# Side-chain swaps in a minibinder against DNA recombination-mediator protein A

The target was DNA recombination-mediator protein A from Burkholderiales.

Target sequence: MRKIYTGIGSRETPAEVLQLMEKLGVAFAKAGWMLRSGGADGADDAFEQGCLAVDGAMTIFLPWKGFNGRTSPHYGGDDSDAMHLASTVHPAWDTLGQGPKKMHSRNAYQVLGRGLDEPTELVICWTPDGCESRKTRNRGTGGTATAIVIASDRGIPVFNLRNDDSRHRLNAWLHSAGIDYQVPTEFKRPSPVQVGLF

Starting minibinder: MLSRFERAEAAVYRNYEALGGDDWMASFKAAVREVFGVDVTDEDLSWYVDNYLEFPSLEEWDETFDRLLERIAAR

Folding the sequences together gives this model.
């Protein structure tokens, strides 16, 4: 089984989170994990830069030739199945122009691979609203929502770095996977109240 | 009948097929040139993509497209 993870997020991802994403990109690459991402500015680029810094393996899925100045060959071809999958996620699919439709369909490949048959092991992301599932998707999630919903619908773990609970879950996952990095948490859960039995 | 956005999108689909179906950027530039007589740069396209609406009405699409044309005209 290949070690594959998806590193993505909103273009609104804060600078301090981008630094964490770059460090995660380094840590995953050092542990032999392949990055999947989309070549966008912000979160995508942060994971990509971390991975590149240590010559890690990556697959960058573009919505079209030359997206964001990228030269990745992973674009084009028959997108009909990915388009269909994305249409089951986006609540107003029929109002989208061709560009947005290609952006959303590309996000399916980030999770499932080009053949839609090689699921990623986890998704690490950031969105302003902290979305991690179809149930929590809203307008503020942005284009990253398609990947989040596809992953969560399949039981693939989603760790949105906006949520402190998700950072704790990610840290436990990283430890169990033998990946040598821990993301900072901004608060601690209250300790369980200790009940004295006398 | 068709809004400016709808006219552009129809032309994008035609130009996309003519260019082999892999180069949406070239198709979009060709479509806007065909319909509106203006040249879209890669920077203009990047701006337009950055301003995509998640849940657009047709009117909101028209407004966003008009802002692209205004941006081009202001150069």
């Amino acid at each position: 089984m290949r070690k594959i993870y998806t590193g993505i997020g909103s273009r609104e991802t804060p600078a301090e989170v981008l630094q964490l994403m770059e460090k995660l990109g380094v840590a995953f690459a050092k542990a032999g994990w392949m990055l999947r991402s989309g070549g966008a500015d912000g979160a995508d680029d942060a994971f990509e830069q971390g991975c590149l810094a240590v010559d890690g393996a990556m697959t960058i899925f573009l919505p079209w030739k030359g997206f964001n100045g990228r030269t990745s060959p992973h674009y084009g071809g028959d997108d009909s199945d990915a388009m269909h999958l994305a249409s089951t996620v986006h609540p107003a699919w029929d109002t989208l122009g061709q560009g947005p439709k290609k952006m959303h369909s590309r996000n399916a490949y980030q999770v499932l691979g080009r053949g839609l048959d090689e699921p990623t092991e986890l998704v690490i992301c950031w969105t302003p609203d902290g979305c991690e599932s179809r149930k929590t998707r809203n307008r503020g999630t942005g284009g990253t929502a398609t990947a989040i919903v596809i992953a969560s619908d399949r039981g693939i773990p989603v760790f949105n770095l906006r949520n402190d609970d998700s950072r704790h879950r990610l840290n436990a996952w990283l430890h169990s996977a033998g990946i040598d990095y821990q993301v900072p948490t901004e608060f601690k859960r209250p300790s369980p109240v200790q009940v004295g039995l006398f | 009948m068709l809004s400016r956005f709808e006219r552009a999108e129809a032309a994008v689909y035609r130009n996309y097929e003519a260019l082999g179906g892999d180069d949406w950027m070239a198709s979009f530039k060709a479509a806007v040139r065909e319909v509106f007589g203006v040249d879209v740069t890669d920077e203009d396209l990047s701006w337009y993509v950055d301003n995509y609406l998640e849940f657009p009405s047709l009117e909101e699409w028209d407004e966003t497209f008009d802002r692209l044309l205004e941006r081009i005209a202001a150069r």

All structures and changes in binding described here were computed, not measured.

## Design 1: L45A/P56R

The binder's Leu45, in helix 3, had no consistent target contact, while its loop residue Pro56 grazed the target's Thr95 and Leu96. With both swapped, the design was predicted to bind much more tightly and became the baseline.

Ala45 stayed off the interface, and Arg56 only brushed target Ala92, Thr95 and Arg139. Elsewhere, binder Val12, Asp22 and Leu58 gained packing against target Gln98, Tyr75 and Thr95, respectively. The binder may have settled differently as a whole, through either swap.

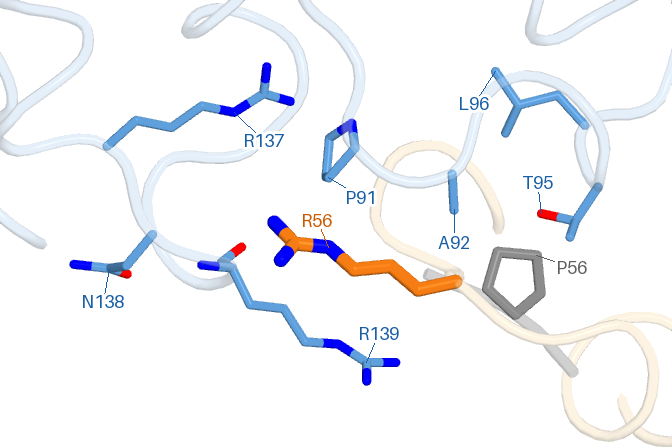
P56R near target Ala92, Thr95 and Arg139, with the old side chain gray, the new one orange and target residues blue. The close-ups each come from a single predicted structure, whose polar contacts are dashed; only those that persist from model to model count as bonds in the text.

## Design 2: V12M/R56K

Val12, in binder helix 1, rested against target Gln98, and Arg56 made the light contacts just described. This pair gave a poorer predicted binder and was dropped.

Met12 still packed against Gln98, and Lys56 made a backbone hydrogen bond to target Thr95, but binder Asp23 lost its packing with target Lys65. These small shifts do not clearly explain the decline.

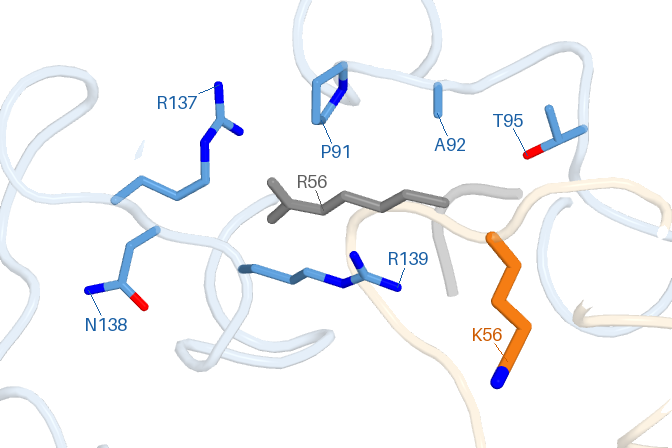
R56K beside target Ala92, Thr95 and Arg139.

## Design 3: F5L/E54L

The binder's Phe5, in helix 1, skimmed target Thr95 and Gly97, and its loop residue Glu54 lay against target Arg139. Two leucines here were predicted to be highly damaging, so the baseline stood.

No reliable bound arrangement emerged. Removing a negative charge beside a target arginine is one plausible cost, and losing the aromatic ring is another.

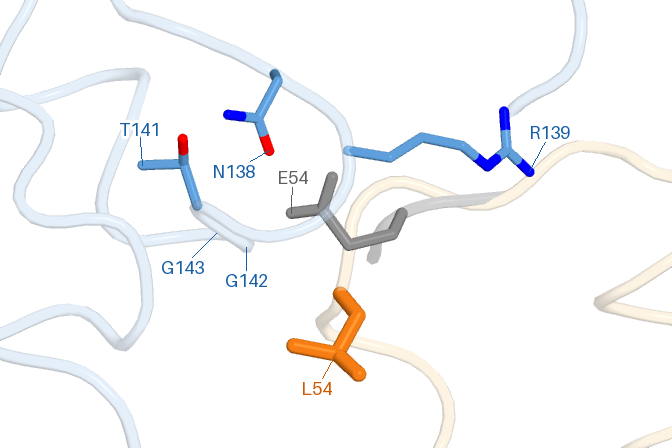
E54L with target Arg139, Gly142 and Gly143.

## Design 4: V49H/W61Y

Val49, in binder helix 3, touched target Trp64 and Met103. Trp61, in binder helix 4, hydrogen-bonded to the backbone of target Thr95 and packed against Thr95, Leu96 and Pro100. The variant was predicted to bind far more weakly and was discarded.

It could not be placed on the target with confidence. Histidine may be too polar for valine's hydrophobic patch, and tyrosine may not reproduce tryptophan's packing and bonding geometry.

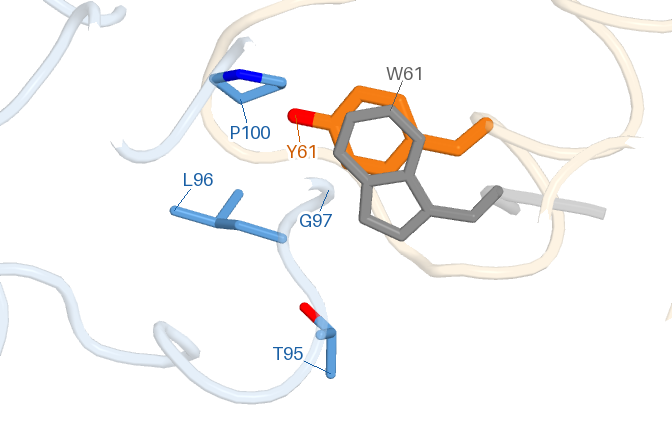
W61Y next to target Thr95, Leu96 and Pro100.

## Design 5: M25I/S57R

Met25, in binder helix 2, made glancing contact with target Trp64, while the binder's loop residue Ser57 had no regular partner. The swaps were predicted to be strongly deleterious and were not kept.

The modelled complex was too uncertain for contacts to explain why. A second arginine in this loop might have been repelled by target Arg139.

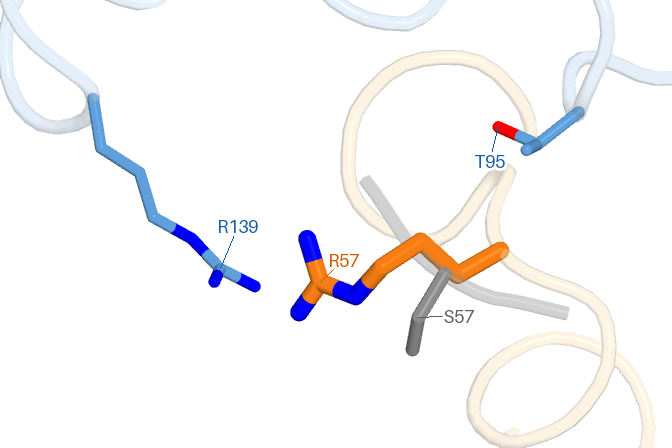
S57R laid onto the baseline's pose, with target Thr95 and Arg139.

## Design 6: Y52L/E54G

Binder Tyr52, in helix 3, leaned on target Met103, and binder Glu54 on target Arg139. Replacing both was predicted to weaken binding, leaving the baseline unchanged.

Leu52 packed against target Pro100 instead, and Gly54 made a backbone hydrogen bond to target His90. Glycine removes a charge and loosens the loop, which may have outweighed that bond, although the leucine could also be responsible.

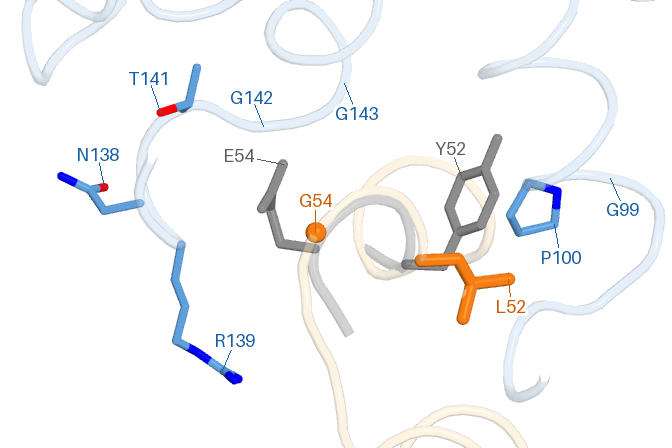
Y52L/E54G with target Gly99, Pro100, Arg139 and Gly142.

## Design 7: W24H/Y52S

Trp24, in binder helix 2, covered target Trp64, Gln98 and Gly99, while Tyr52 met target Met103. Shrinking both produced a far better predicted binder, which became the new baseline.

His24 kept the tryptophan's partners and added a hydrogen bond to Gln98. Ser52 only grazed target Leu96 and Pro100. Binder Met25 gained packing with target Trp64 and binder Glu54 a backbone hydrogen bond to target Arg139, although binder Trp61 let go of target Thr95. A compact ring that both packs and hydrogen-bonds may suit this partly polar site, but the serine's share cannot be separated.

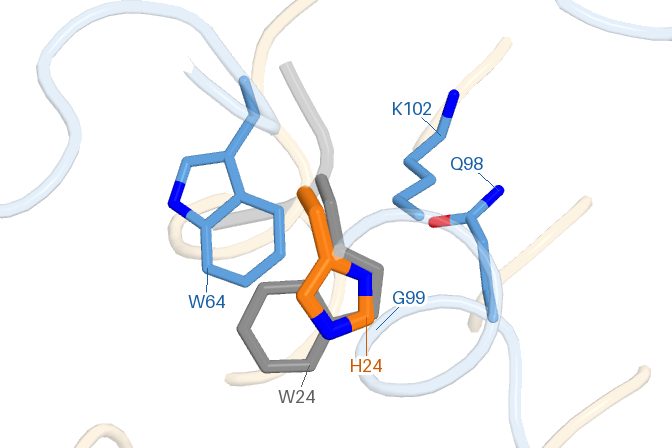
W24H among target Trp64, Gln98, Gly99 and Lys102.

## Design 8: Y13D/H24W

Tyr13, in binder helix 1, packed against target Gln98, which was also His24's hydrogen-bond partner. This combination was predicted to bind more weakly and was set aside.

Asp13 hydrogen-bonded to Gln98, while the restored Trp24 packed without that bond. The recent gains at binder Met25 and Glu54 disappeared. That fits a preference for histidine at position 24, though losing Tyr13's ring may also have mattered.

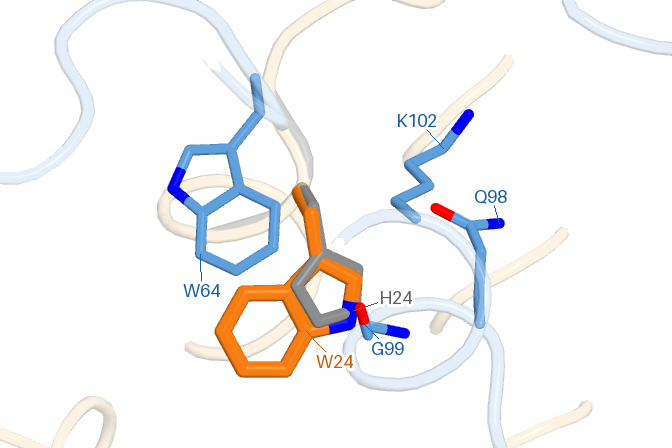
H24W among target Trp64, Gln98, Gly99 and Lys102.

## Design 9: F5Q/E9V

In binder helix 1, Phe5 now rested on target Thr95 and Leu96, while Glu9 touched target Gly97 and hydrogen-bonded to the backbone of Gln98. The result was a much poorer predicted binder, and the baseline held.

Neither Gln5 nor Val9 maintained contact with the target. Glutamine lacks the broad nonpolar face of phenylalanine, and valine's side chain cannot hydrogen-bond, so this end of the helix probably lost its grip.

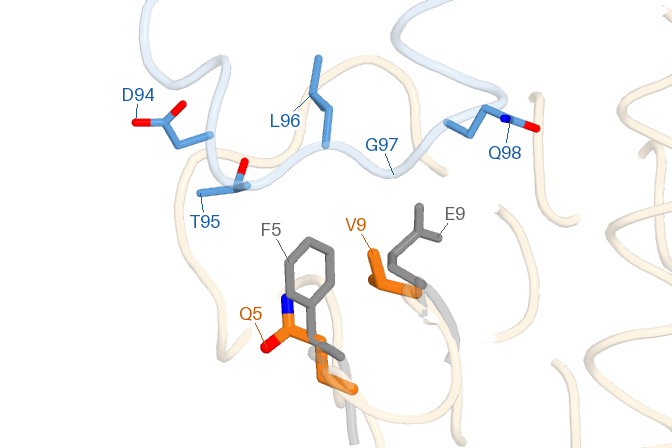
F5Q/E9V opposite target Thr95, Leu96, Gly97 and Gln98.

## Design 10: D23M/R56W

The binder's loop residue Asp23 brushed target Trp64 and Lys65. Its Arg56 packed against target Pro91, close to the likewise positive Arg137 and Arg139. The pair was predicted to be very damaging and was dropped.

Met23 found no lasting partner, while Trp56 lay against Pro91 and Arg139. Relieving charge repulsion might have been expected to help, so the contacts leave this large loss unexplained.

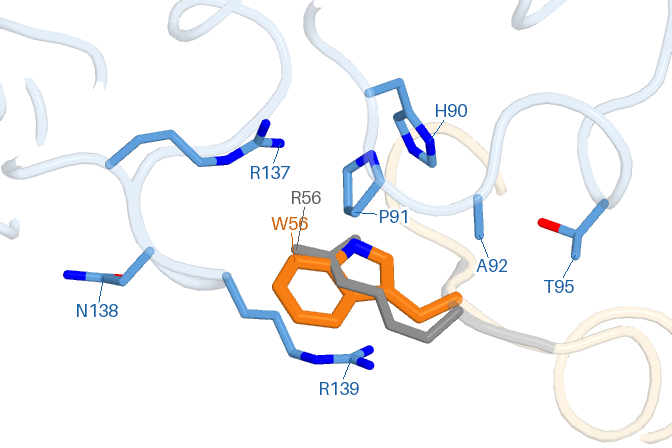
R56W near target Pro91, Arg137 and Arg139.

## Design 11: D22Q/L53Y

Asp22, in a binder loop, shared a backbone-to-backbone hydrogen bond with target Lys65 and packed against Lys65 and Tyr75. Leu53, in binder helix 3, sat against target Pro100 and Met103, its backbone hydrogen-bonded to target His90 and His104. Predicted binding was far weaker, and neither swap was retained.

No dependable pose was found. Tyrosine may be too bulky for leucine's place, though the change at position 22 is also suspect.

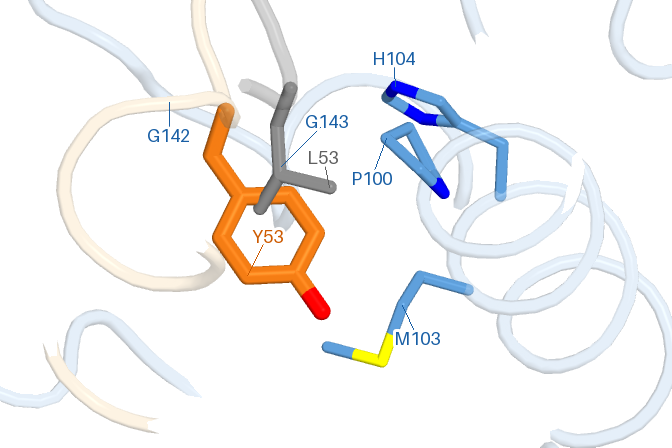
L53Y laid onto the baseline's pose, with target Pro100, Met103 and His104.

## Design 12: V12H/S57A

Binder Val12 packed against target Gln98, and binder Ser57 just reached target Thr95. These swaps were predicted to be severely deleterious, so the baseline remained.

The binder's position was too uncertain to read contacts from. Histidine might crowd Gln98, or the serine hydroxyl might help shape the binder's own loop.

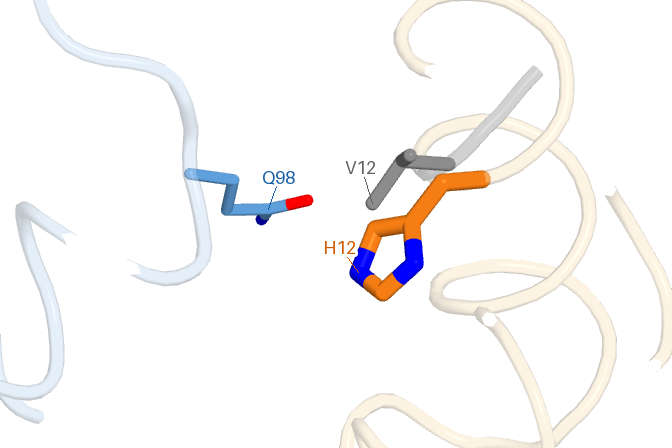
V12H beside target Gln98.

## Design 13: D22Q/R56D

In the binder's loops, Asp22 held target Lys65 and Tyr75, and Arg56 lay on target Pro91 near Arg137 and Arg139. This design was predicted to bind much more weakly and went no further.

It yielded no trustworthy complex, even though aspartate should complement the nearby arginines. Both designs containing D22Q fared this way, which suggests that Asp22 matters, but neither tested it alone.

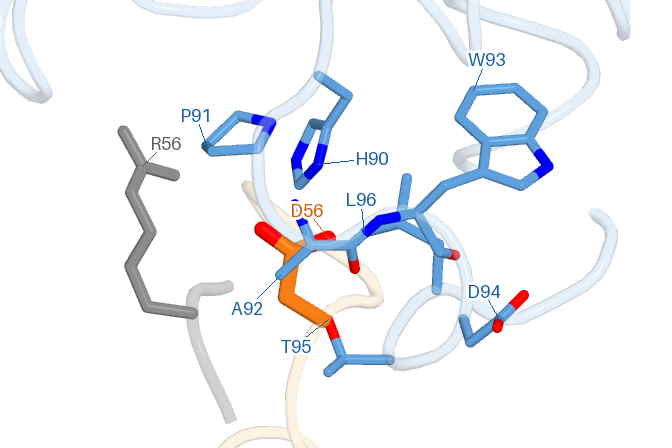
R56D laid onto the baseline's pose, with target Pro91, Ala92 and Asp94.

## Design 14: N51D/R56N

Asn51, in binder helix 3, had no persistent target contact, whereas Arg56 packed against target Pro91. Swapping them gave a far poorer predicted binder, which was not carried forward.

Asp51 remained unengaged, Asn56 touched target Ala92 instead, and binder Glu54 lost its backbone hydrogen bond to target Arg139. A shifted loop may be the reason, despite new packing of binder Trp61 against target Leu96 and Pro100.

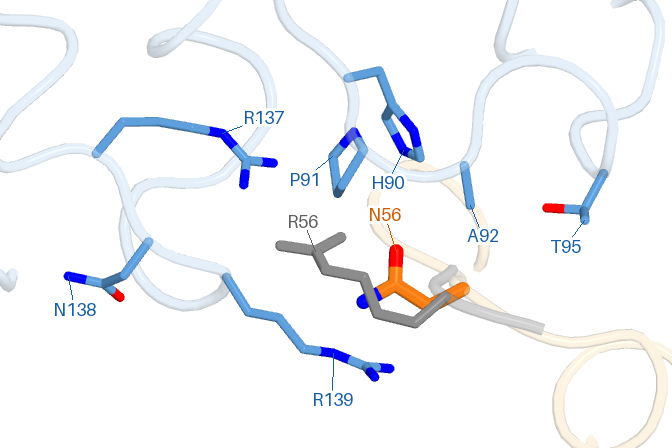
R56N with target Pro91, Ala92 and Arg139.

## Design 15: D50Y/F55V

Asp50, in binder helix 3, formed a salt bridge with target Arg11, and the binder's loop residue Phe55 rested on target Leu96. The swaps were predicted to be beneficial, and both entered the baseline.

Tyr50 gave up the salt bridge but packed against both Arg11 and target Met103. Val55 packed against target Thr95 and made a backbone hydrogen bond to it, while binder Leu53 gained packing with target His104. Surface salt bridges often contribute little in water, so broader packing or a better-seated loop could have more than compensated.

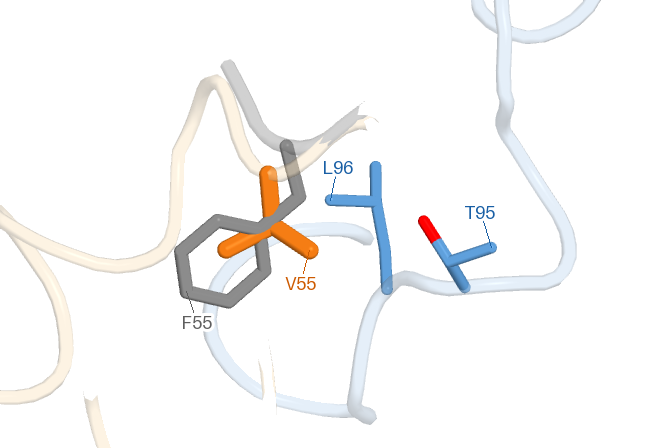
F55V next to target Thr95 and Leu96.

## Design 16: E9R/Y16R

In binder helix 1, Glu9 touched target Gly97 and hydrogen-bonded to the Gln98 backbone. Tyr16 packed against target Gln98 and Lys102 and hydrogen-bonded to the lysine. With arginine at both positions, the design was predicted to bind more weakly and was not adopted.

Arg9 had no stable contact, and Arg16 put a positive charge near Lys102. Binder Tyr13 lost its packing with Gln98, and binder His24 its hydrogen bond. Repulsion and a looser hold on Gln98 probably both contributed.

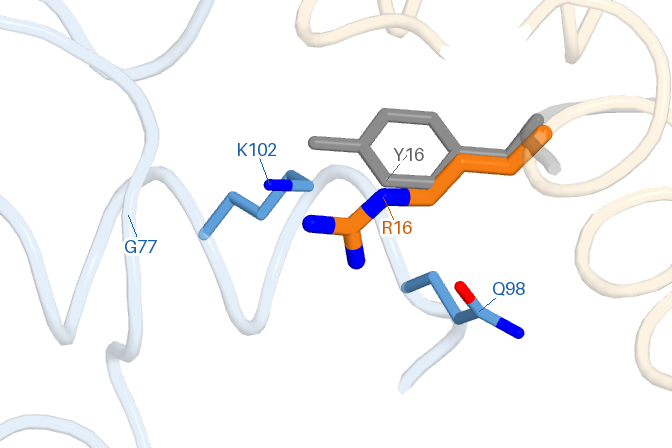
Y16R near target Gln98 and Lys102.

## The design carrying W24H/L45A/D50Y/Y52S/F55V/P56R

Design 15 was the best of the series and was predicted to bind far more tightly than the start, with a confidently modelled interface.

Final sequence: MLSRFERAEAAVYRNYEALGGDDHMASFKAAVREVFGVDVTDEDASWYVYNSLEVRSLEEWDETFDRLLERIAAR

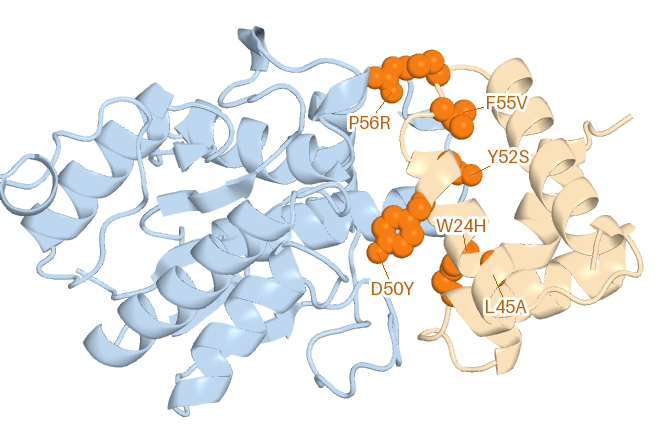
The whole final complex, with the target pale blue, the binder pale orange and side chains that differ from the start as orange spheres.

## What this target wants from a binder

The predictions favored a close fit around the target's stretch from Thr95 to His104. Binder helix 1 supplied aromatic rings at positions 5, 13 and 16, a small hydrophobic residue at 12 and a hydrogen-bond acceptor at 9. A compact polar ring at 24 joined them around target Gln98, while binder Asp22 and Met25 engaged target Lys65 and Trp64.

Around target Met103, the models favored nonpolar or aromatic side chains at binder positions 49, 50 and 53, with a small residue at 52. The following loop did best with acidic Glu54, compact Val55 and Arg56, despite nearby positive charges. In the final model, binder Glu54 and Glu60 formed salt bridges with target Arg137 and Arg139, respectively.

The predictions argued against stripping helix 1 of its rings and hydrogen bonds, placing positive charge beside target Lys102, enlarging binder positions 12, 49 or 53, and replacing binder Asp22, Glu54, Arg56 or Ser57. Because the swaps came in pairs, each single-position preference remains an inference.